Nanobody substitutions against a cold-shock protein from Actinomycetota

The surface that the nanobody covered on this cold-shock protein was a patch of strands and adjoining loops, where hydrophobic side chains lay among acidic and basic ones. All structures and binding effects described here were computed, and none was measured.

Target sequence: MPQGTIKSFDHGTRSGSLVLDDMTEFAYDTATFQASALAELRIGQRVRFDLEGSGDDRRVTNLQLVSL

Starting nanobody sequence: EVQLVESGGGLVQPGGSLRLSCAASGRSFSTYAMAWFRQAPGQEREFVAGINSSGSITLYADSVRGRFTNSRDNSKNTLYLQMNSLRAEDTAVYYCAALRWPSDSDSDEDKLEEYWGQGTLVTVSS

This is the structural model for those sequences.
Amino acid sequence: MPQGTIKSFDHGTRSGSLVLDDMTEFAYDTATFQASALAELRIGQRVRFDLEGSGDDRRVTNLQLVSL
Amino acid sequence: EVQLVESGGGLVQPGGSLRLSCAASGRSFSTYAMAWFRQAPGQEREFVAGINSSGSITLYADSVRGRFTNSRDNSKNTLYLQMNSLRAEDTAVYYCAALRWPSDSDSDEDKLEEYWGQGTLVTVSS
Repeated sequence: MPQGTIKSFDHGTRSGSLVLDDMTEFAYDTATFQASALAELRIGQRVRFDLEGSGDDRRVTNLQLVSL
Repeated sequence: EVQLVESGGGLVQPGGSLRLSCAASGRSFSTYAMAWFRQAPGQEREFVAGINSSGSITLYADSVRGRFTNSRDNSKNTLYLQMNSLRAEDTAVYYCAALRWPSDSDSDEDKLEEYWGQGTLVTVSS
């Protein structure tokens, strides 16, 4: 399960971006955020997630805060 | 314990330059990706720049691209942010952070976010 860091969170759309430790960026959409059941994401939070699809169609799913 | 200490902040005129440093304690600095964040009064924290563990790949927020340079010296356990062409909008407390610090503990606590420095204030004003 990849890990990354929250780079942005738009409070209006409740979507944003994250960055991996190799500096690769991925966006997460509103549906992914809503499915996480989190109230908000803070810039700099560590997260775990899955990538679904391939190539340019990969999307972030199963977004979770890193813990235990 | 892990400590990150930022320095180099100060008062500078628009168009000026500053160089921030982030000194890290410990022997594992070279294994972690690092980032700079900033927070202006009354604003949410924002991402400024990231750098991978070797220093070979950097990422910048659009607002600072072309003006700021993020670099690291793993032999000195130090992260740098060279800030040029400073603007009033760059006024903020600047923080460095280790993105996977510490990676070998698999810490089960929220302390990962506590591996940020205390910050260094940059004020850009005429």

Residues are numbered sequentially along each chain, without an antibody numbering scheme. At the start, the binder's framework lay against target Lys7, His11, Ile43 and Gly44. CDR1 met target Asp21, CDR2 covered target Lys7, Val19 and Met23, and CDR3 reached target Thr5, Arg42 and Arg46. Each design was made by substituting binder residues in the incumbent, the best sequence so far, and was compared with it.

Asn52→Ser in CDR2 with Leu99→Ser in CDR3 was flagged for a possible large loss of predicted affinity. Asn52 had grazed target Asp21, Asp22 and Met23, while Leu99 had rested on target Thr5 and hydrogen-bonded through its backbone to target Arg46. The variant had no reliable pose. Serine offers little packing surface, but neither substitution could be blamed alone.

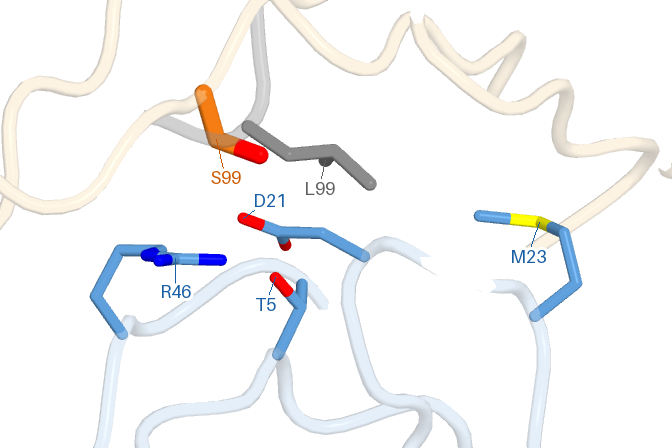
Leu99→Ser laid onto the earlier pose near target Thr5 and Arg46, with the old side chain gray, the new one orange and target residues blue. Here and below, any dashes link polar atoms that lie close in one sampled model; the text follows the consensus of the predictions, so the two can differ.

The predicted consequence of Ile57→Ser in CDR2 with Leu99→Tyr was strengthened binding. Ser57 touched target Met23, as isoleucine had. Tyr99 kept the contact with target Thr5, lay against Arg46 and hydrogen-bonded to the Gly44 backbone. The pose shifted, bringing binder Leu112 onto target Val66 and breaking the salt bridge from binder Glu113 to target Arg42. A broad ring with a polar tip plausibly suited this site, though the substitutions shared the credit. This design became the incumbent.

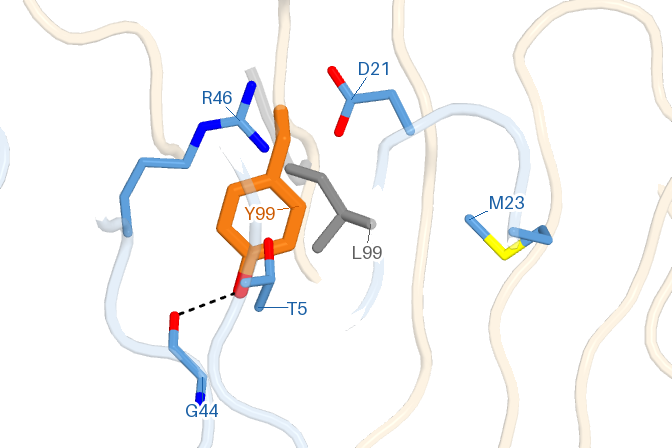
Leu99→Tyr with target Thr5, Gly44 and Arg46.

The modeled complex suggested that Pro102→Phe in CDR3 tightened binding. Pro102 had rested against target Gln3, whereas Phe102 made no consistent target contact, so the contacts did not explain the gain. Replacing proline frees the backbone, which may have let the loop settle differently. Phe102 joined Ser57 and Tyr99 in the incumbent.

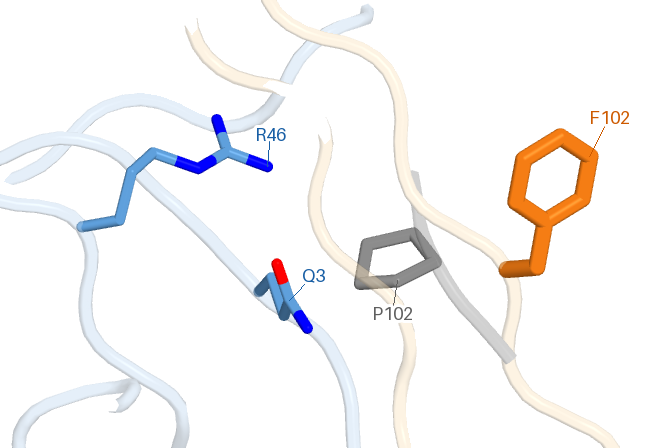
Pro102→Phe with target Gln3 and Arg46.

With Leu59→Phe in CDR2 and Glu114→Gln in CDR3, the binder was expected to bind less strongly. Phe59 covered the same target residues as leucine: Lys7, Val19, Met23 and Glu25. Gln114 hydrogen-bonded to the backbone of target Gly44, which glutamate had only skirted. However, binder Tyr99 lost its own bond to that backbone and its contact with target Thr5, and binder Asn52 left target Asp22. The new bond apparently came at the expense of existing contacts.

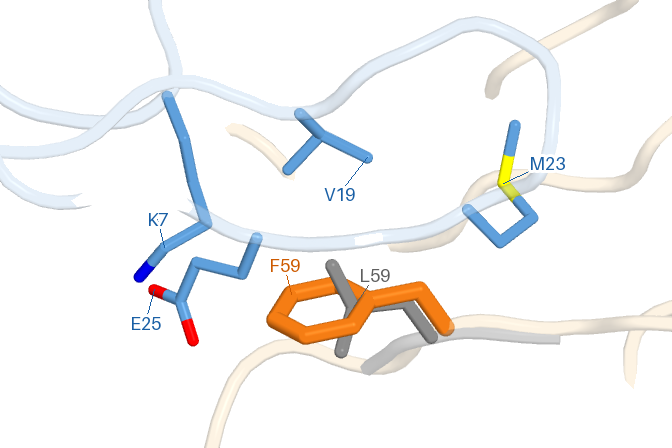
Leu59→Phe with target Lys7, Val19, Met23 and Glu25.

Tyr99→Glu drew a flag for a possible steep drop in computed affinity. Tyrosine had engaged target Thr5, Gly44 and Arg46, and with glutamate no dependable pose emerged. An acid might seem a natural partner for the arginine, but charge apparently could not replace the ring's packing and hydrogen bond.

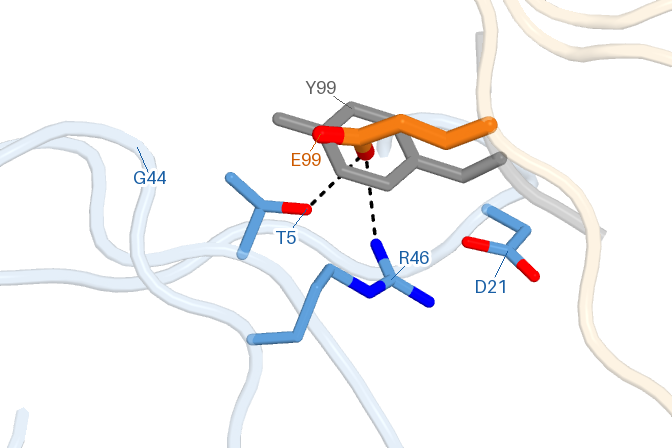
Tyr99→Glu with target Thr5, Asp21, Gly44 and Arg46.

Leu59→Asp with Leu112→Ile in CDR3 resulted in weakened predicted binding. Asp59 formed a salt bridge with target Lys7 and still touched Met23, but lost Val19 and sat near the like charge of Glu25. Ile112 kept target Val66 and Leu68 but lost Arg46. The backbone of binder Tyr60 gained a hydrogen bond to target Lys7, while binder Arg65 came near that same positive charge. Lost packing and repulsion may have outweighed the new bonds.

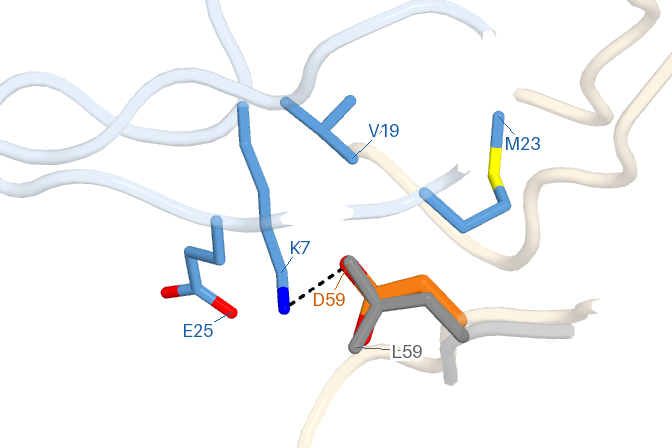
Leu59→Asp with target Lys7, Val19, Met23 and Glu25.

Modeling suggested that Ala33→Gly in CDR1 loosened binding greatly. Alanine had sat against target Asp21, and the glycine variant could not be placed with confidence. Glycine removes the methyl group and makes the backbone more flexible, and either effect could have undermined a close fit.

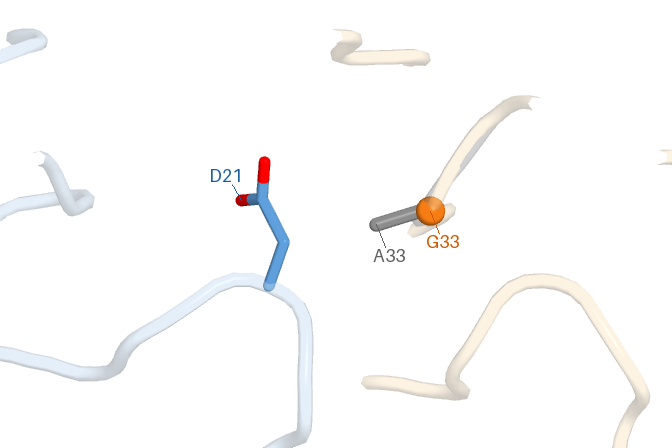
Ala33→Gly with target Asp21.

Given Asn52→Met, the nanobody was predicted to bind far less strongly. Asn52 had lain against target Asp22, and methionine left the pose unresolved. This acidic loop of the target probably suited a compact polar amide better than a long nonpolar chain.

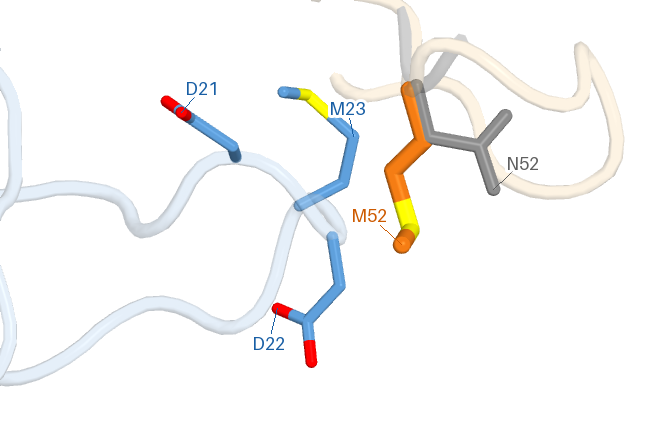
Asn52→Met laid onto the earlier pose near target Asp21, Asp22 and Met23.

For Ile51→Met with Leu59→Tyr, both in CDR2, the flag was a possible major loss of modeled affinity. Ile51 had only brushed target Met23, whereas Leu59 had spanned target Lys7, Val19, Met23 and Glu25. No trustworthy pose remained to show whether the larger ring or the change at position 51 was responsible.

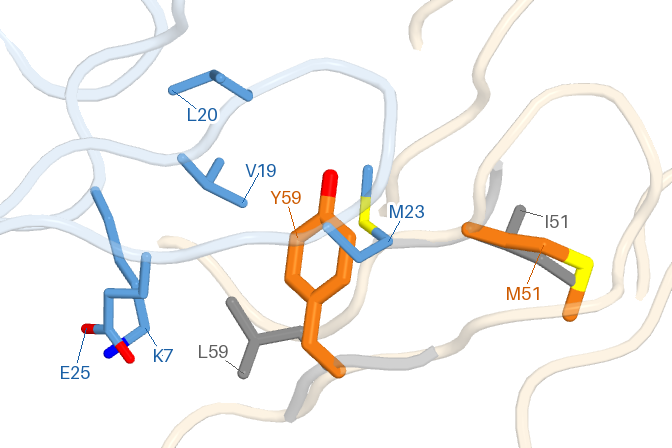
Leu59→Tyr and Ile51→Met laid onto the earlier pose near target Lys7, Val19, Met23 and Glu25.

The computed consequence of Asn52→Tyr with Tyr99→Glu was greatly weakened binding. The original residues had touched target Asp22 and the site around Thr5 and Arg46, respectively, and the variant had no convincing pose. Glu99 had already done this alone, so little could be learned about Tyr52.

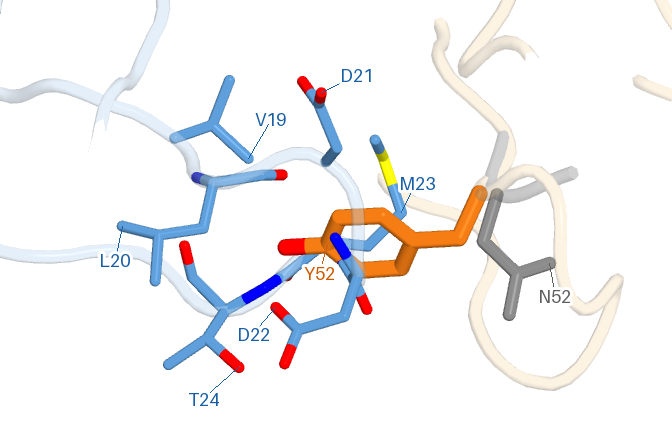
Asn52→Tyr laid onto the earlier pose near target Asp21, Asp22 and Met23.

The modeled complex indicated that Tyr99→Pro with Trp101→Gln, both in CDR3, loosened binding sharply. Pro99 kept target Arg46 but lost Thr5 and the bond to Gly44. Trp101 had covered target Pro2 and Gln3, whereas glutamine merely skimmed Gln3, Asp21 and Arg46. Binder Phe102 picked up target Gln3, but binder Leu112 left target Arg46 and Val66, and binder Leu59 left target Glu25. Removing both aromatic side chains seemed to unsettle the wider interface.

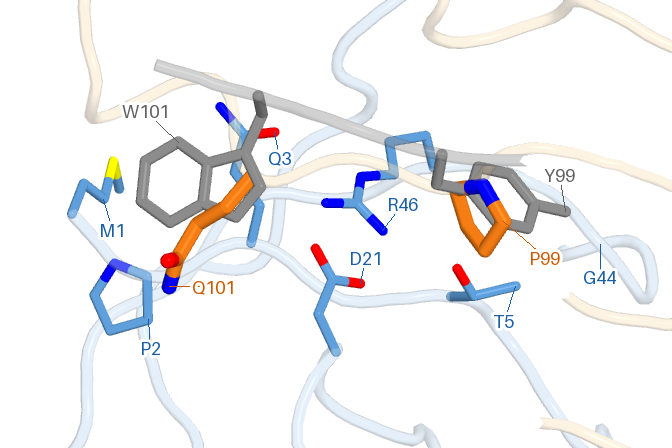
Tyr99→Pro and Trp101→Gln with target Pro2, Gln3, Thr5, Gly44 and Arg46.

Carrying Ala33→Asp and Tyr99→Leu, the binder was expected to bind much less strongly, and its pose was uncertain. Asp33 put an acid where alanine had touched target Asp21, inviting repulsion. Leucine lacked the hydroxyl available to tyrosine for bonding to target Gly44, but it had supported a pose in the starting design, which made the aspartate the likelier culprit.

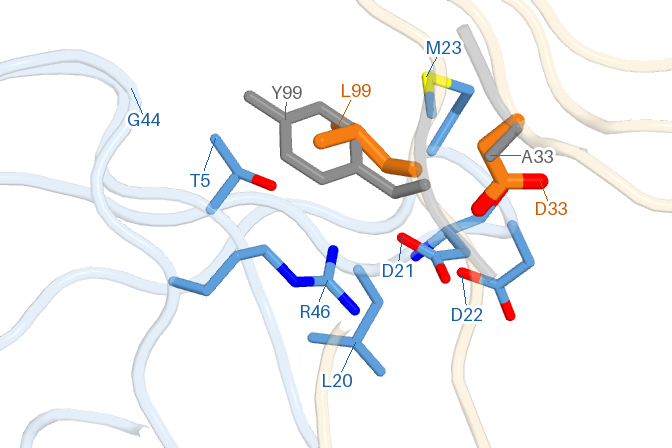
Tyr99→Leu and Ala33→Asp laid onto the earlier pose near target Thr5, Asp21, Gly44 and Arg46.

Ser57→Asp with Glu114→Gly was flagged for a possible loss of predicted affinity. Asp57 still touched target Met23. Gly114 gave up the glutamate's faint contacts with target Gly44, Arg46 and Leu68, and binder Trp101 slipped off target Pro2. Added negative charge near the target's acidic loop or a more flexible CDR3 could have been the cause.

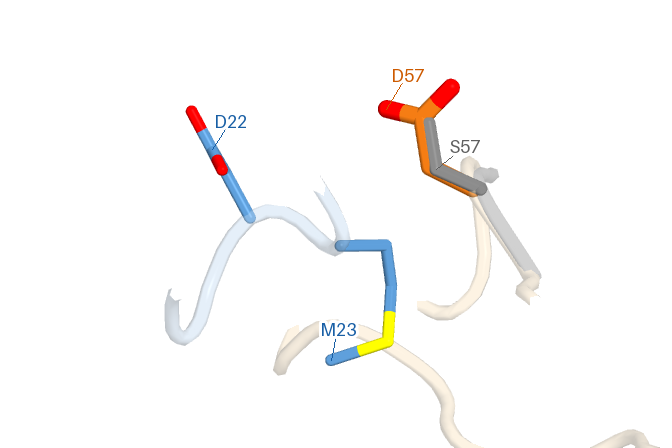
Ser57→Asp with target Asp22 and Met23.

Glu114→Arg led to weakened binding in the prediction. Arginine lay against target Leu68, which glutamate had hardly reached. Yet binder Tyr99 lost target Thr5 and its bond to Gly44, and binder Trp116 also left target Gly44. As in the Gln114 design, a firmer contact here coincided with disruption at Tyr99, suggesting that position 114 mattered mostly through its neighbors.

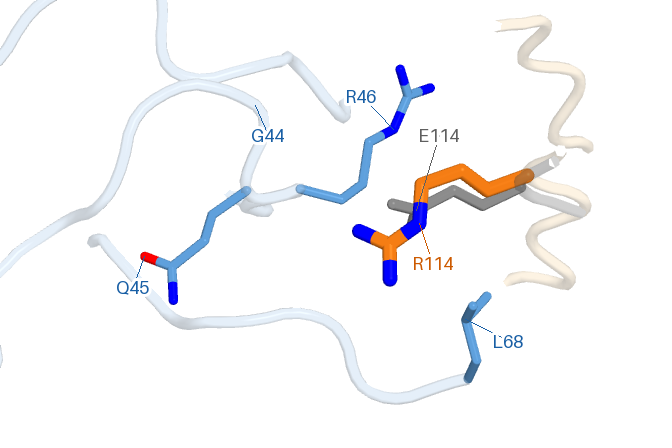
Glu114→Arg with target Gly44, Arg46 and Leu68.

According to the model, Ile51→Phe loosened binding. Both side chains made only glancing contact with target Met23, but binder Leu59 lost its contact with target Glu25. Position 51 usually faces into a nanobody's fold, so the ring may have nudged CDR2 without adding any interface.

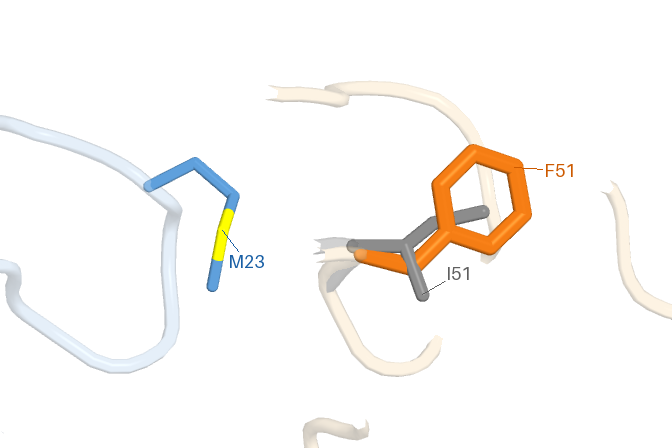
Ile51→Phe with target Met23.

With Leu59→Thr and Glu114→Phe, the nanobody was predicted to bind far less strongly. Threonine is shorter and more polar than the leucine that had reached across target Val19 and Met23, and phenylalanine added bulk where glutamate had grazed target Gly44, Arg46 and Leu68. Without a reliable pose, their effects could not be separated.

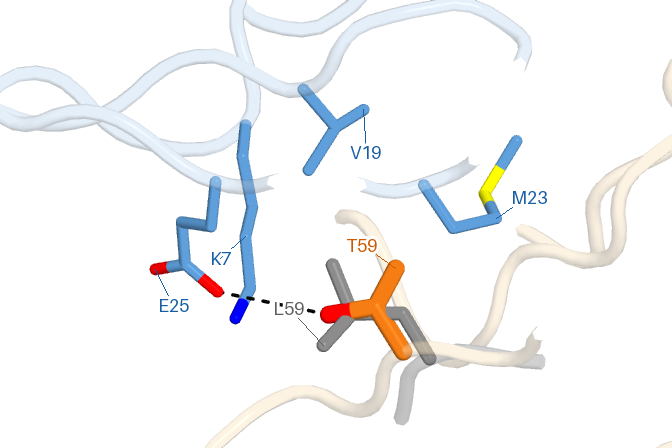
Leu59→Thr with target Lys7, Val19, Met23 and Glu25.

Ile51→Val with Asn52→Arg raised a flag for a possible large decline in computed affinity. Val51 brushed target Met23 and Arg52 lay against target Asp22, much as their predecessors had. Despite the opposite charges, no salt bridge appeared. The contacts did not account for so large a loss.

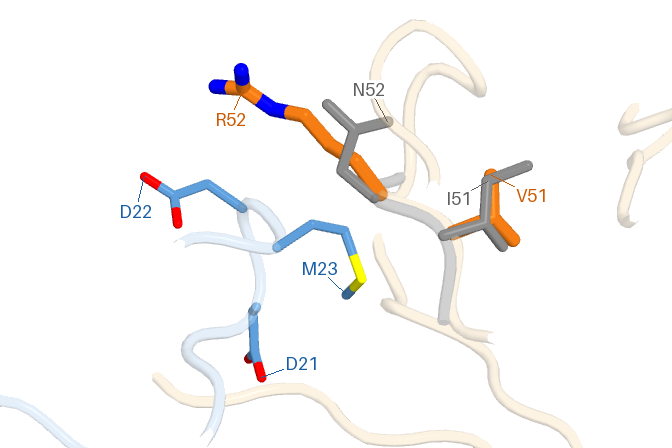
Asn52→Arg and Ile51→Val with target Asp21, Asp22 and Met23.

The predicted consequence of Ala33→Trp with Asp110→Leu in CDR3 was severely weakened binding, with no credible pose. Ala33 had fitted against target Asp21, while Asp110 had only skirted target Met1, Gln3 and Arg48. Crowding by tryptophan was a plausible cause, although it was not tested alone.

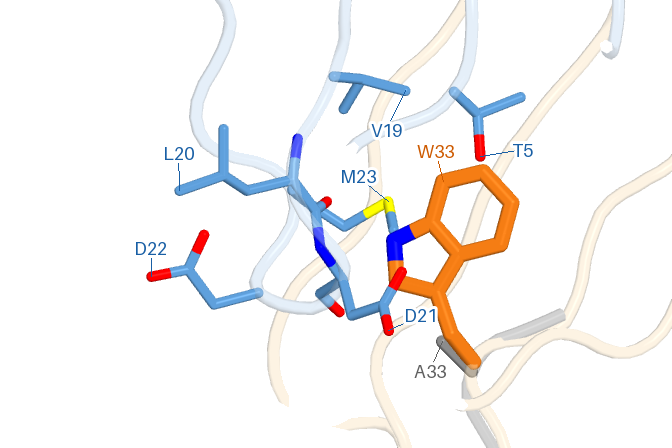
Ala33→Trp laid onto the earlier pose near target Val19, Asp21 and Met23.

The modeled complex suggested that Asp110→Glu left binding about the same. The longer acid turned a marginal contact with target Arg48 into a salt bridge. Such pairs at the edge of an interface often earn little, perhaps because water already solvates both charges well. The incumbent was retained.

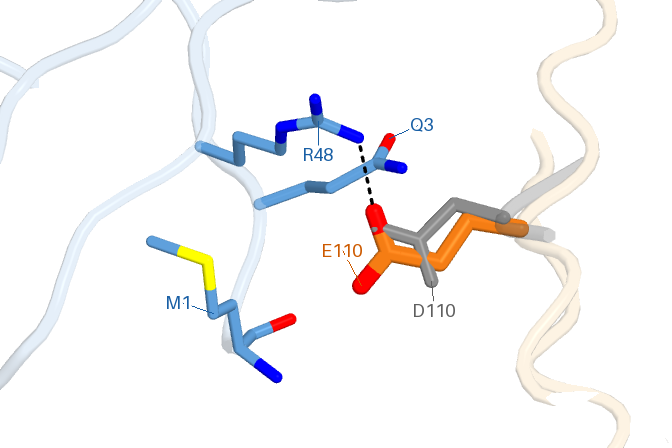
Asp110→Glu with target Met1, Gln3 and Arg48.

The best design overall carried Ile57→Ser, Leu99→Tyr and Pro102→Phe. It was predicted to bind far better than the starting nanobody, with a confidently modeled interface.

Final nanobody sequence: EVQLVESGGGLVQPGGSLRLSCAASGRSFSTYAMAWFRQAPGQEREFVAGINSSGSSTLYADSVRGRFTNSRDNSKNTLYLQMNSLRAEDTAVYYCAAYRWFSDSDSDEDKLEEYWGQGTLVTVSS

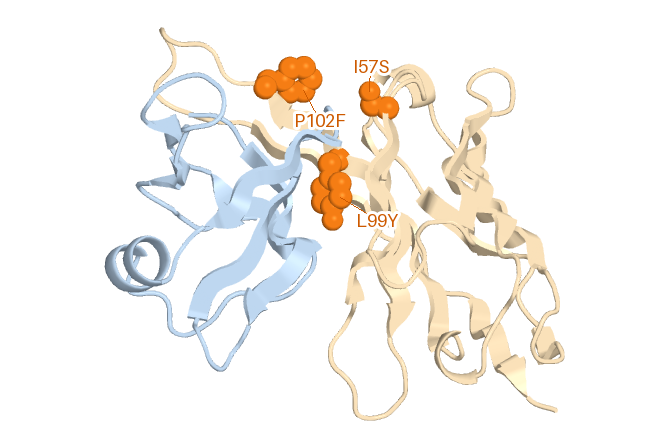
The whole final complex, with the target pale blue, the binder pale orange and the side chains that differ from the start as orange spheres.

For this target, the predictions favored tyrosine at binder position 99, lying against target Thr5 and Arg46 and bonding to the Gly44 backbone. Around it, binder Trp101 covered target Pro2 and Gln3, and binder Leu112 covered target Arg46, Val66 and Leu68. Phenylalanine was preferred to proline at 102 despite making no steady contact. Along the target's acidic loop, the predictions favored small alanine at 33 and compact, polar asparagine at 52, with isoleucine kept at 51 and serine accommodated at 57. Leucine suited position 59, over target Val19 and Met23, although its replacements were only tested in pairs. Binder framework residues Phe37, Glu44, Arg45, Phe47 and Trp116, never varied, completed the interface against target Lys7, His11, Ile43 and Gly44.

The predictions argued against glycine at 33, and less directly against bulk or negative charge there. They also disfavored a long nonpolar chain at 52, an acid at 99, and replacing Glu114 in ways that disturbed Tyr99. New salt bridges brought no predicted gain in the designs that formed them, and keeping the existing packing intact appeared to matter more.